Student: The target is a putative ATP-dependent zinc protease domain-containing protein from Gammaproteobacteria, and the chain here may be just one domain of it. The binder is a nanobody. Here are the two chains, each numbered sequentially from its first residue.
Target: MSNLACVPFKQVATAFALCTALFATGAMANQPQIYGLHEKVSLHELALELPAKLDTGAETASLSAKNIQVFKRDGGEWVRFQLGMKDAEEAQIIEKPLARMSYIKRRADDRKPGDKQLYSARPVIEMDICVGNELKSIEVNLTDRSAFEYPLLIGSSALKEFNAAVSPGVRYSAGQPSCTQTS
Starting nanobody: QVQLVESGGGLVQAGDSLRLSCAASGRTFSRFNMGWFRQALGKEREFVAVIYSYRGITYYTDSVKGRFTISRDNAKNTVYLQMNSLKPEDTAVYYCARMVIVLPGYYYDESLYDYWGQGTQVTVSS

Here is the predicted structure of the unmutated complex.
Amino acid sequence: MSNLACVPFKQVATAFALCTALFATGAMANQPQIYGLHEKVSLHELALELPAKLDTGAETASLSAKNIQVFKRDGGEWVRFQLGMKDAEEAQIIEKPLARMSYIKRRADDRKPGDKQLYSARPVIEMDICVGNELKSIEVNLTDRSAFEYPLLIGSSALKEFNAAVSPGVRYSAGQPSCTQTS
Amino acid sequence: QVQLVESGGGLVQAGDSLRLSCAASGRTFSRFNMGWFRQALGKEREFVAVIYSYRGITYYTDSVKGRFTISRDNAKNTVYLQMNSLKPEDTAVYYCARMVIVLPGYYYDESLYDYWGQGTQVTVSS
Repeated sequence: MSNLACVPFKQVATAFALCTALFATGAMANQPQIYGLHEKVSLHELALELPAKLDTGAETASLSAKNIQVFKRDGGEWVRFQLGMKDAEEAQIIEKPLARMSYIKRRADDRKPGDKQLYSARPVIEMDICVGNELKSIEVNLTDRSAFEYPLLIGSSALKEFNAAVSPGVRYSAGQPSCTQTS
Repeated sequence: QVQLVESGGGLVQAGDSLRLSCAASGRTFSRFNMGWFRQALGKEREFVAVIYSYRGITYYTDSVKGRFTISRDNAKNTVYLQMNSLKPEDTAVYYCARMVIVLPGYYYDESLYDYWGQGTQVTVSS
């Protein structure tokens, strides 16, 4: 009779230990990174740092750019642009391979009567982005955002790559970007 | 327009140290990556070092790693090249240059630089 009471307790303890181990492993593996609504972001391979808005309401990422030109190099298509900063004076020219063209429907208030162009074309590039110590390759479209406060918008597709959750009550919680080249 | 003026060159002995300076004009110096190149007599100009505006990230050609240090002072609009353990093979005219085109992995390509100094001669005797 005493051995039967010990056996149920041992089985409960075994099940508890297994559940505890699975819970601890699962929590560590699946826990999202908490970011603020705004974070410092490194465009890692360009060695540039920008303030970014993390926007769960947008699907795609967007980088502010001016003087955007698609051209051919080494048998492929490339994009040349300058960062479209709010106070931009003279700026460096950035060149990257073109990943694809994206077509964004224009808003009705951006169209004049008789304007037949319903879509704007935006070049898309791949960009290695560092937030905190997390380095991920994401797609960003290029358009002039110089009228907006944040030159980089990070949308939900990129946030999934970072396993990110966004807290509106927090700003710059990831600190300075600190990725190594090959992290 | 941007002007770059190198200084600090001279004649030194092998094993000596020398510090080059590059004074830049213009109000956007802090936004641009800056490099040093050198040209030995009868040879093509070659990349030596670059310093990025972002956090002072640096790259060097292999032959100078561990001996040369590039640095910048944005308050003075100046780039430096500290050259230690100089060898006769380091004899060249040294040029400061401003990177205008950022092409990942190609910082050594001189075609990415738009403004160049007149150069300063460094001569290392054995």
Where on the target does the nanobody sit?

Tutor: On a patch built from several segments. E45 and L46 end a helix, A47, L48 and E49 run into a strand, W78 sits on another strand, and a loop from E89 to I93 leads into a strand with E95 and K96. So the surface is rich in acidic residues, with greasy spots between them.

Student: And how does the starting nanobody cover it?

Tutor: CDR1 handles the loop: R27 forms a salt bridge with target E89, T28 hydrogen-bonds to E90, F32 lies against E90, A91 and Q92, and the backbones of R31 and N33 hydrogen-bond to Q92. In CDR2, Y52 and Y54 cover the A47 to E49 stretch. In CDR3, R98 pairs with E90, V100 and V102 make backbone-to-backbone hydrogen bonds with the target, and I101, L103 and P104 add packing. All of this is computed, not measured: both the structures and the effect of each substitution come from a model's own scoring of the interfaces it predicts.

Student: The first mutant carries two substitutions, Y52F in CDR2 and P104S in CDR3. In the starting design, Y52 touches target A47, and P104 packs against E45, L46 and K96. What happens?

Tutor: The pair is disfavored by the calculation, so the starting design remains the working design. F52 still covers A47, but S104 keeps only a marginal contact with E45, and R27 loses its salt bridge with E89. Serine is smaller and more polar than proline, which may explain the lost packing, though this mutant can't separate the two changes.

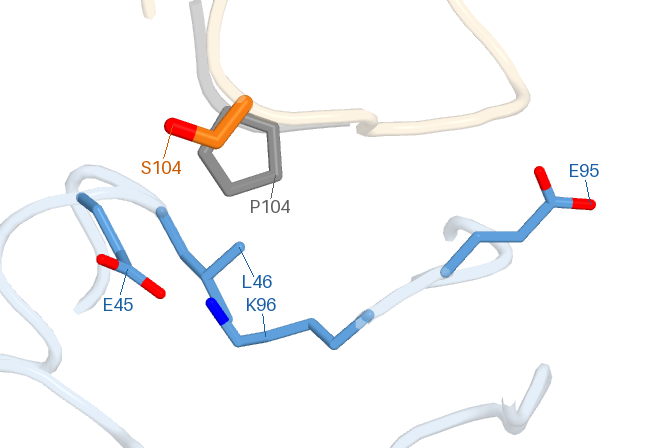
P104S in close-up, with the old side chain in gray, the new one in orange and target residues E45, L46, E95 and K96 in blue. Here and below, any dashes link polar atoms that lie close in one sampled model; the discussion ignores those that don't recur across predictions.

Student: Next is I57R in CDR2. I57 only grazes target A47. Does a long, charged side chain belong there?

Tutor: This substitution is expected to enhance affinity, and R57 joins the working design. The arginine hydrogen-bonds to H44, both to its backbone and to its side chain, and also packs against H44, A47 and Q181. A longer, polar side chain probably reaches partners that isoleucine could not.

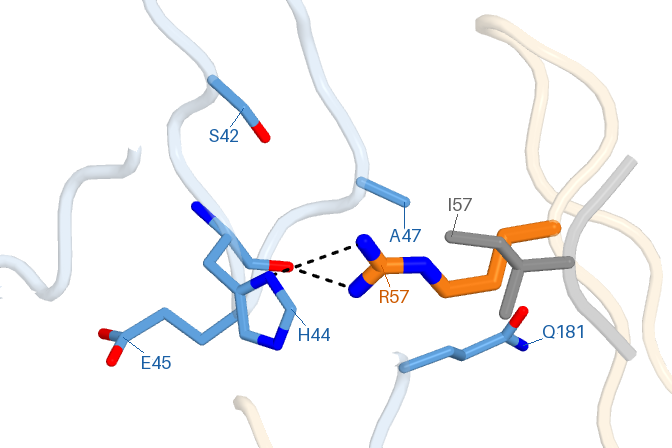
I57R with target residues S42, H44, E45, A47 and Q181.

Student: Now F32Y in CDR1. F32 lies against E90, A91 and Q92 of the target, and tyrosine is the same ring plus a hydroxyl.

Tutor: Small as it looks, the calculation strongly disfavors it, and F32 stays. The model no longer places Y32 with confidence, so there are no new contacts to interpret. The added polarity may be unwelcome, but the contacts don't settle it.

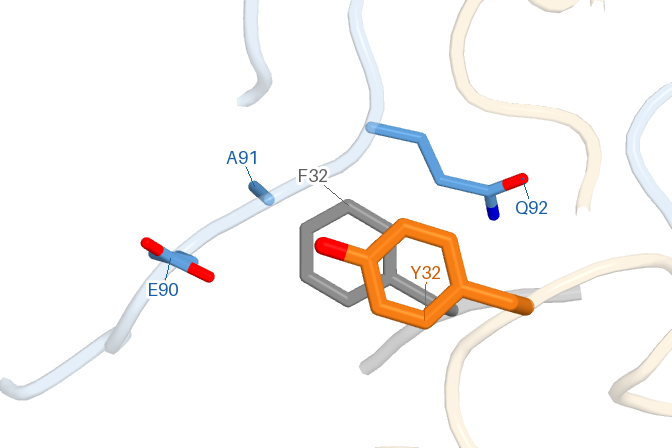
F32Y with target residues E90, A91 and Q92.

Student: What about V100L in CDR3? V100 makes a backbone-to-backbone hydrogen bond with target I93.

Tutor: That one is favored by the calculation, so the working design now has L100 as well as R57. The backbone hydrogen bond survives, and the leucine side chain also packs against I93. The larger greasy side chain likely accounts for the added contact.

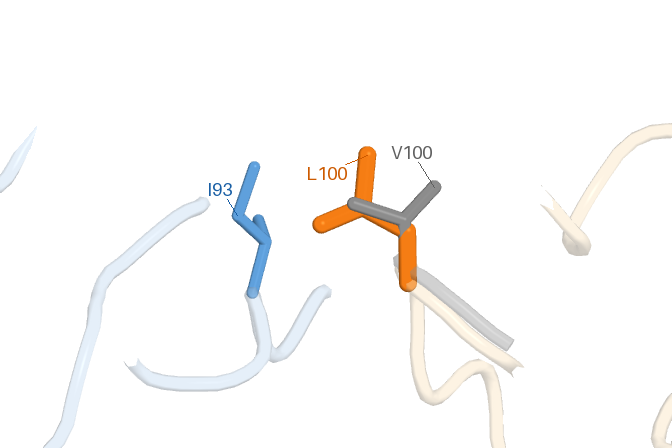
V100L with target residue I93.

Student: The next mutant pairs R31Q in CDR1 with L103S in CDR3. R31 hydrogen-bonds to Q92 through its backbone, and L103 packs against W78 and E95.

Tutor: Together they are expected to reduce affinity greatly, and neither is kept. Neither new residue is placed with confidence. Serine gives up most of leucine's greasy surface beside W78, a plausible part of the loss, but the two effects can't be told apart.

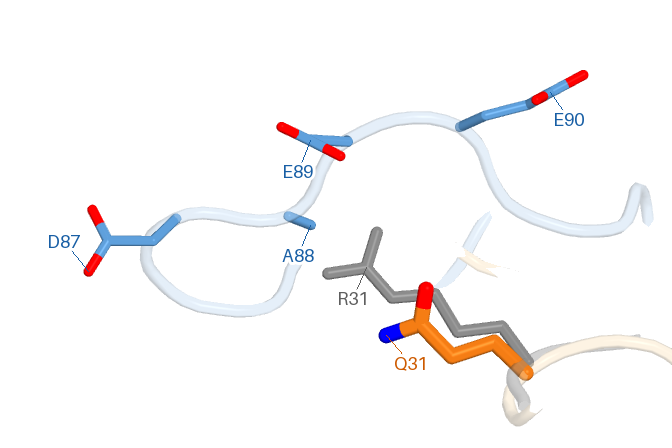
R31Q, laid onto the earlier design's pose, with target residues D87, A88, E89 and E90.

Student: P104 comes up again, this time as P104W. In the working design it packs against E45 and L46. Could a big aromatic cover more?

Tutor: The calculation disfavors it heavily, so P104 stays. W104 has no reliable position in the model. Tryptophan is much bulkier than proline, and there may not be room for it here.

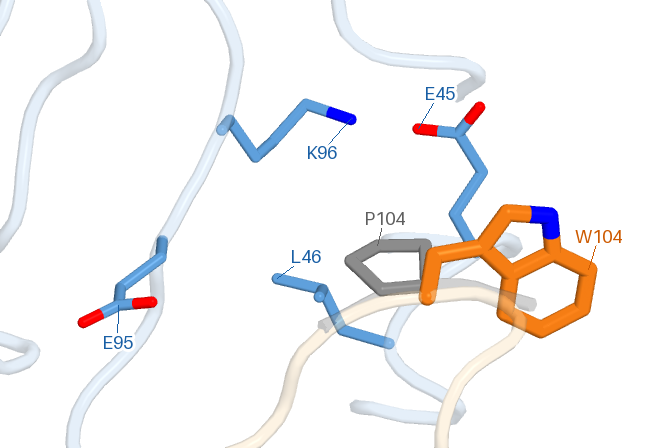
P104W with target residues E45, L46, E95 and K96.

Student: Then F32D, which puts an acid where the phenylalanine covers E90, A91 and Q92.

Tutor: A large drop in affinity is expected, and the working design is unchanged. The model can't settle D32 against the target. Aspartate lacks the ring and brings a negative charge close to E90, so repulsion is a reasonable guess.

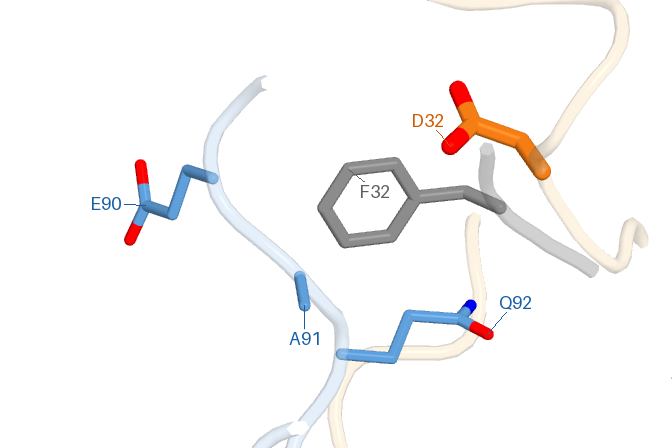
F32D with target residues E90, A91 and Q92.

Student: Two CDR3 substitutions come next, M99P and V102L. M99 makes only slight contact with Q92. V102 packs against Q92 and I94, and its backbone hydrogen-bonds with the backbones of I93 and E95.

Tutor: The pair is strongly disfavored by the calculation, and both original residues stay. Neither P99 nor L102 is confidently positioned. Proline is rigid and leucine is larger than valine, so either could disturb this stretch. Nothing here says which does.

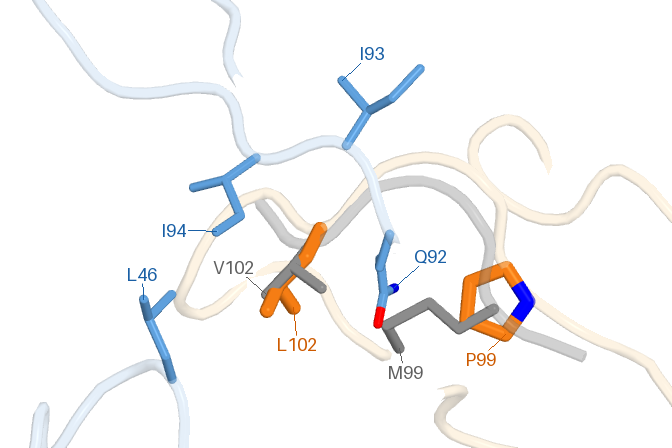
V102L and M99P with target residues L46, Q92, I93 and I94.

Student: How about N33T in CDR1? N33 hydrogen-bonds to Q92 through its backbone.

Tutor: It is expected to reduce affinity by a wide margin, and N33 is retained. T33 has only a faint contact with Q92, and R31 loses its own backbone hydrogen bond there. M99 gains one to the same residue, evidently without making up the difference. Since the lost bonds are backbone ones, side-chain chemistry alone doesn't explain the result.

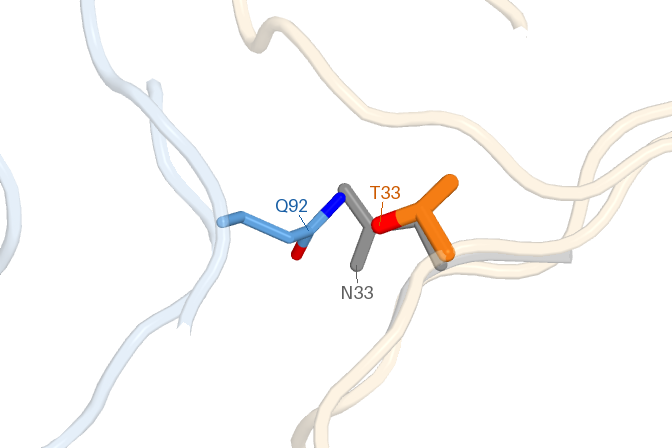
N33T with target residue Q92.

Student: Now F32W together with R55N in CDR2. F32 still covers E90, A91 and Q92, while R55 forms a salt bridge with E49 and hydrogen-bonds to the backbone of P177.

Tutor: This mutant is disfavored by a large margin, and the working design stands. Neither W32 nor N55 gets a dependable placement. Tryptophan is larger than phenylalanine, and asparagine has no charge to offer E49. Either change could contribute.

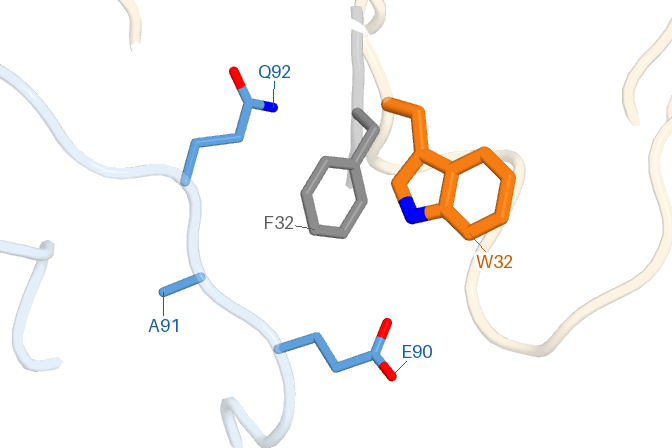
F32W with target residues E90, A91 and Q92.

Student: Another double: R55M and L103I. That gives up the same R55 contacts with E49 and P177, and swaps the leucine that packs against W78 and E95.

Tutor: The calculation favors this pair, so M55 and I103 join R57 and L100 in the working design. M55 packs against S42, A47 and L48, while I103 keeps leucine's contacts with W78 and E95. Y54 loses its packing on A47 and its hydrogen bond to E49, so there is a cost too. Methionine's greasy side chain may suit A47 and L48, but the credit can't be divided from this mutant alone.

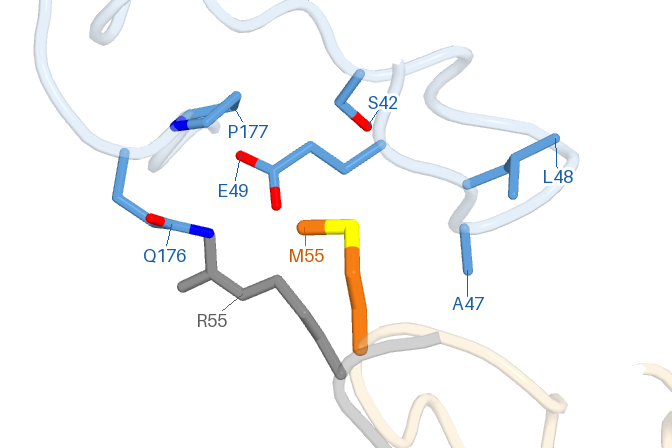
R55M with target residues S42, A47, L48, E49, Q176 and P177.

Student: Does M55P help sort that out? M55 is the residue now resting on S42, A47 and L48.

Tutor: Partly. The calculation is essentially indifferent to it, and M55 stays. P55 has no steady contact with the target, so the methionine packing seems to matter less than it looks.

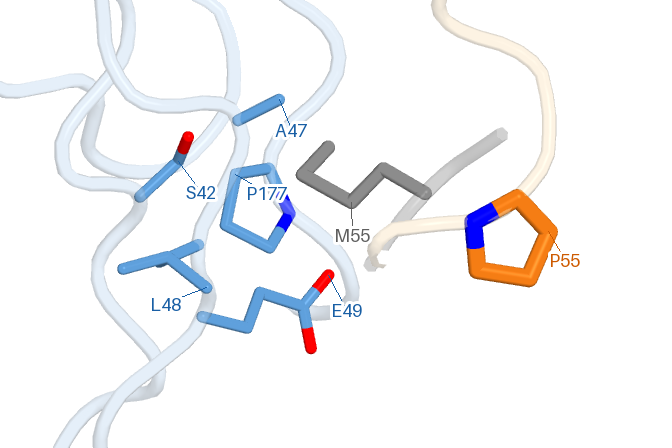
M55P with target residues S42, A47, L48, E49 and P177.

Student: Next, Y54F in CDR2 with I103D in CDR3. Y54 packs against L48, and I103 against W78 and E95.

Tutor: Affinity is expected to fall sharply, and both substitutions are dropped. Neither new side chain is confidently placed. Aspartate puts a negative charge near E95 and loses the greasy surface beside W78, which makes it a likely contributor, but Y54F was not tested separately.

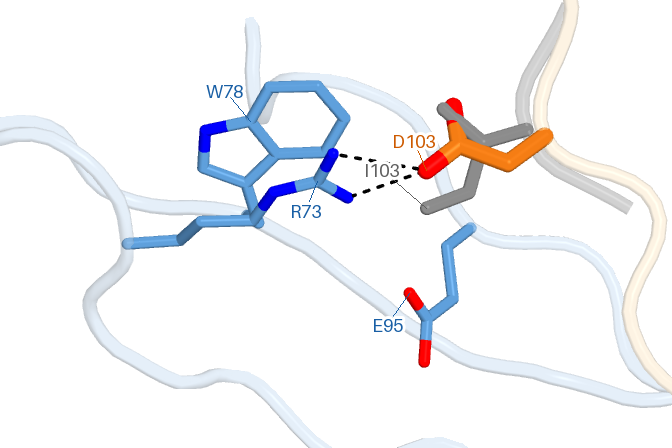
I103D with target residues R73, W78 and E95.

Student: What about R31Y with Y59A? R31 now hydrogen-bonds through its side chain to the backbone of D87, and through its own backbone to Q92. Y59 has no steady contact.

Tutor: The pair is disfavored by the calculation, so R31 and Y59 stay. Y31 keeps the backbone hydrogen bond to Q92 but not the one to D87, A59 touches nothing steadily, and Y54 regains packing on A47. Losing the arginine's polar reach to D87 is the likelier cause, though the two aren't separated.

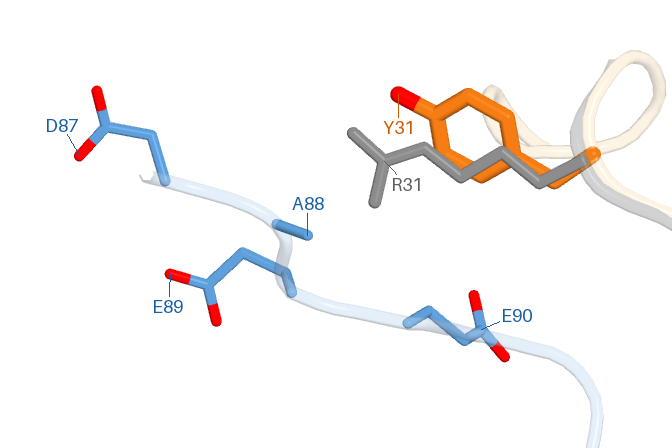
R31Y with target residues D87, A88, E89 and E90.

Student: F32V, then: a smaller greasy residue in place of the ring over E90, A91 and Q92.

Tutor: It is expected to reduce affinity, and F32 holds its place. V32 packs only against Q92, so valine is probably too small to cover the rest.

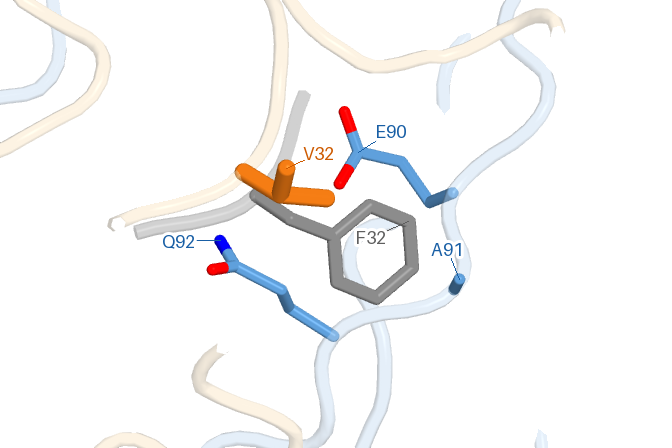
F32V with target residues E90, A91 and Q92.

Student: And Y52F on its own? Y52 now packs against L46 and A47.

Tutor: The calculation sees no real difference, and Y52 is kept. F52 makes the same contacts, so the hydroxyl appears dispensable. That also hints that P104S caused most of the trouble in the first mutant, although the working design was different then.

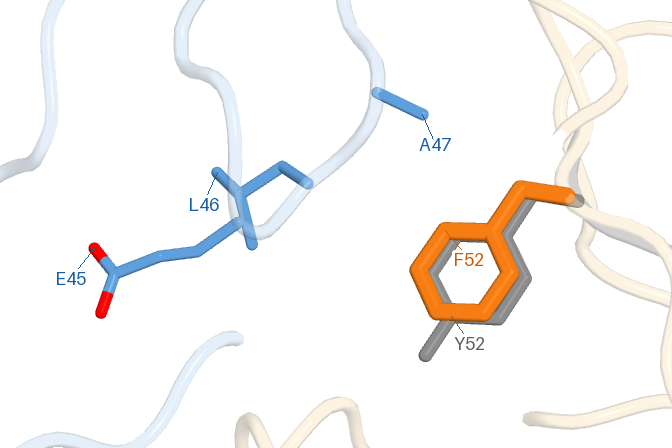
Y52F with target residues E45, L46 and A47.

Student: So where does the working design end up?

Tutor: It is the starting nanobody plus I57R, V100L, R55M and L103I, and the calculation favors it over the start by a wide margin.
Final design: QVQLVESGGGLVQAGDSLRLSCAASGRTFSRFNMGWFRQALGKEREFVAVIYSYMGRTYYTDSVKGRFTISRDNAKNTVYLQMNSLKPEDTAVYYCARMLIVIPGYYYDESLYDYWGQGTQVTVSS

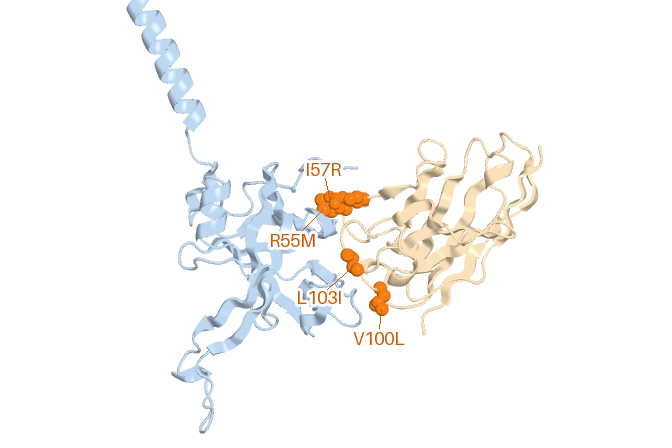
The whole final complex, with the target in pale blue, the binder in pale orange and the side chains that differ from the start as orange spheres.

Student: What does this target want from a binder, then?

Tutor: Here is what the predictions favor. At position 32, keep phenylalanine over E90, A91 and Q92: tyrosine, aspartate and valine each fare worse, as does tryptophan, though it was tested alongside R55N. Keep N33, and treat R31 as probably useful, since both of its replacements came with a second change.

At 57, use a long, polar side chain that can reach H44; arginine does this. At 100, choose a greasy residue large enough to pack on I93, as leucine does. At 103, leucine and isoleucine both cover W78 and E95, while the mutants with serine or aspartate there do badly, each with a partner change. At 104, proline looks best: tryptophan fails alone, and serine is suspect.

Positions 52 and 55 are more forgiving. Phenylalanine matches tyrosine at 52, and proline matches methionine at 55, so the gain from R55M with L103I remains unassigned. Leave M99 and V102 alone unless they are tested separately. R27 and R98 pair with E89 and E90, which makes chemical sense on such an acidic surface, but neither was ever substituted.

Above all, avoid adding negative charge near E90 or E95, and avoid trading away greasy contact around W78 and I93.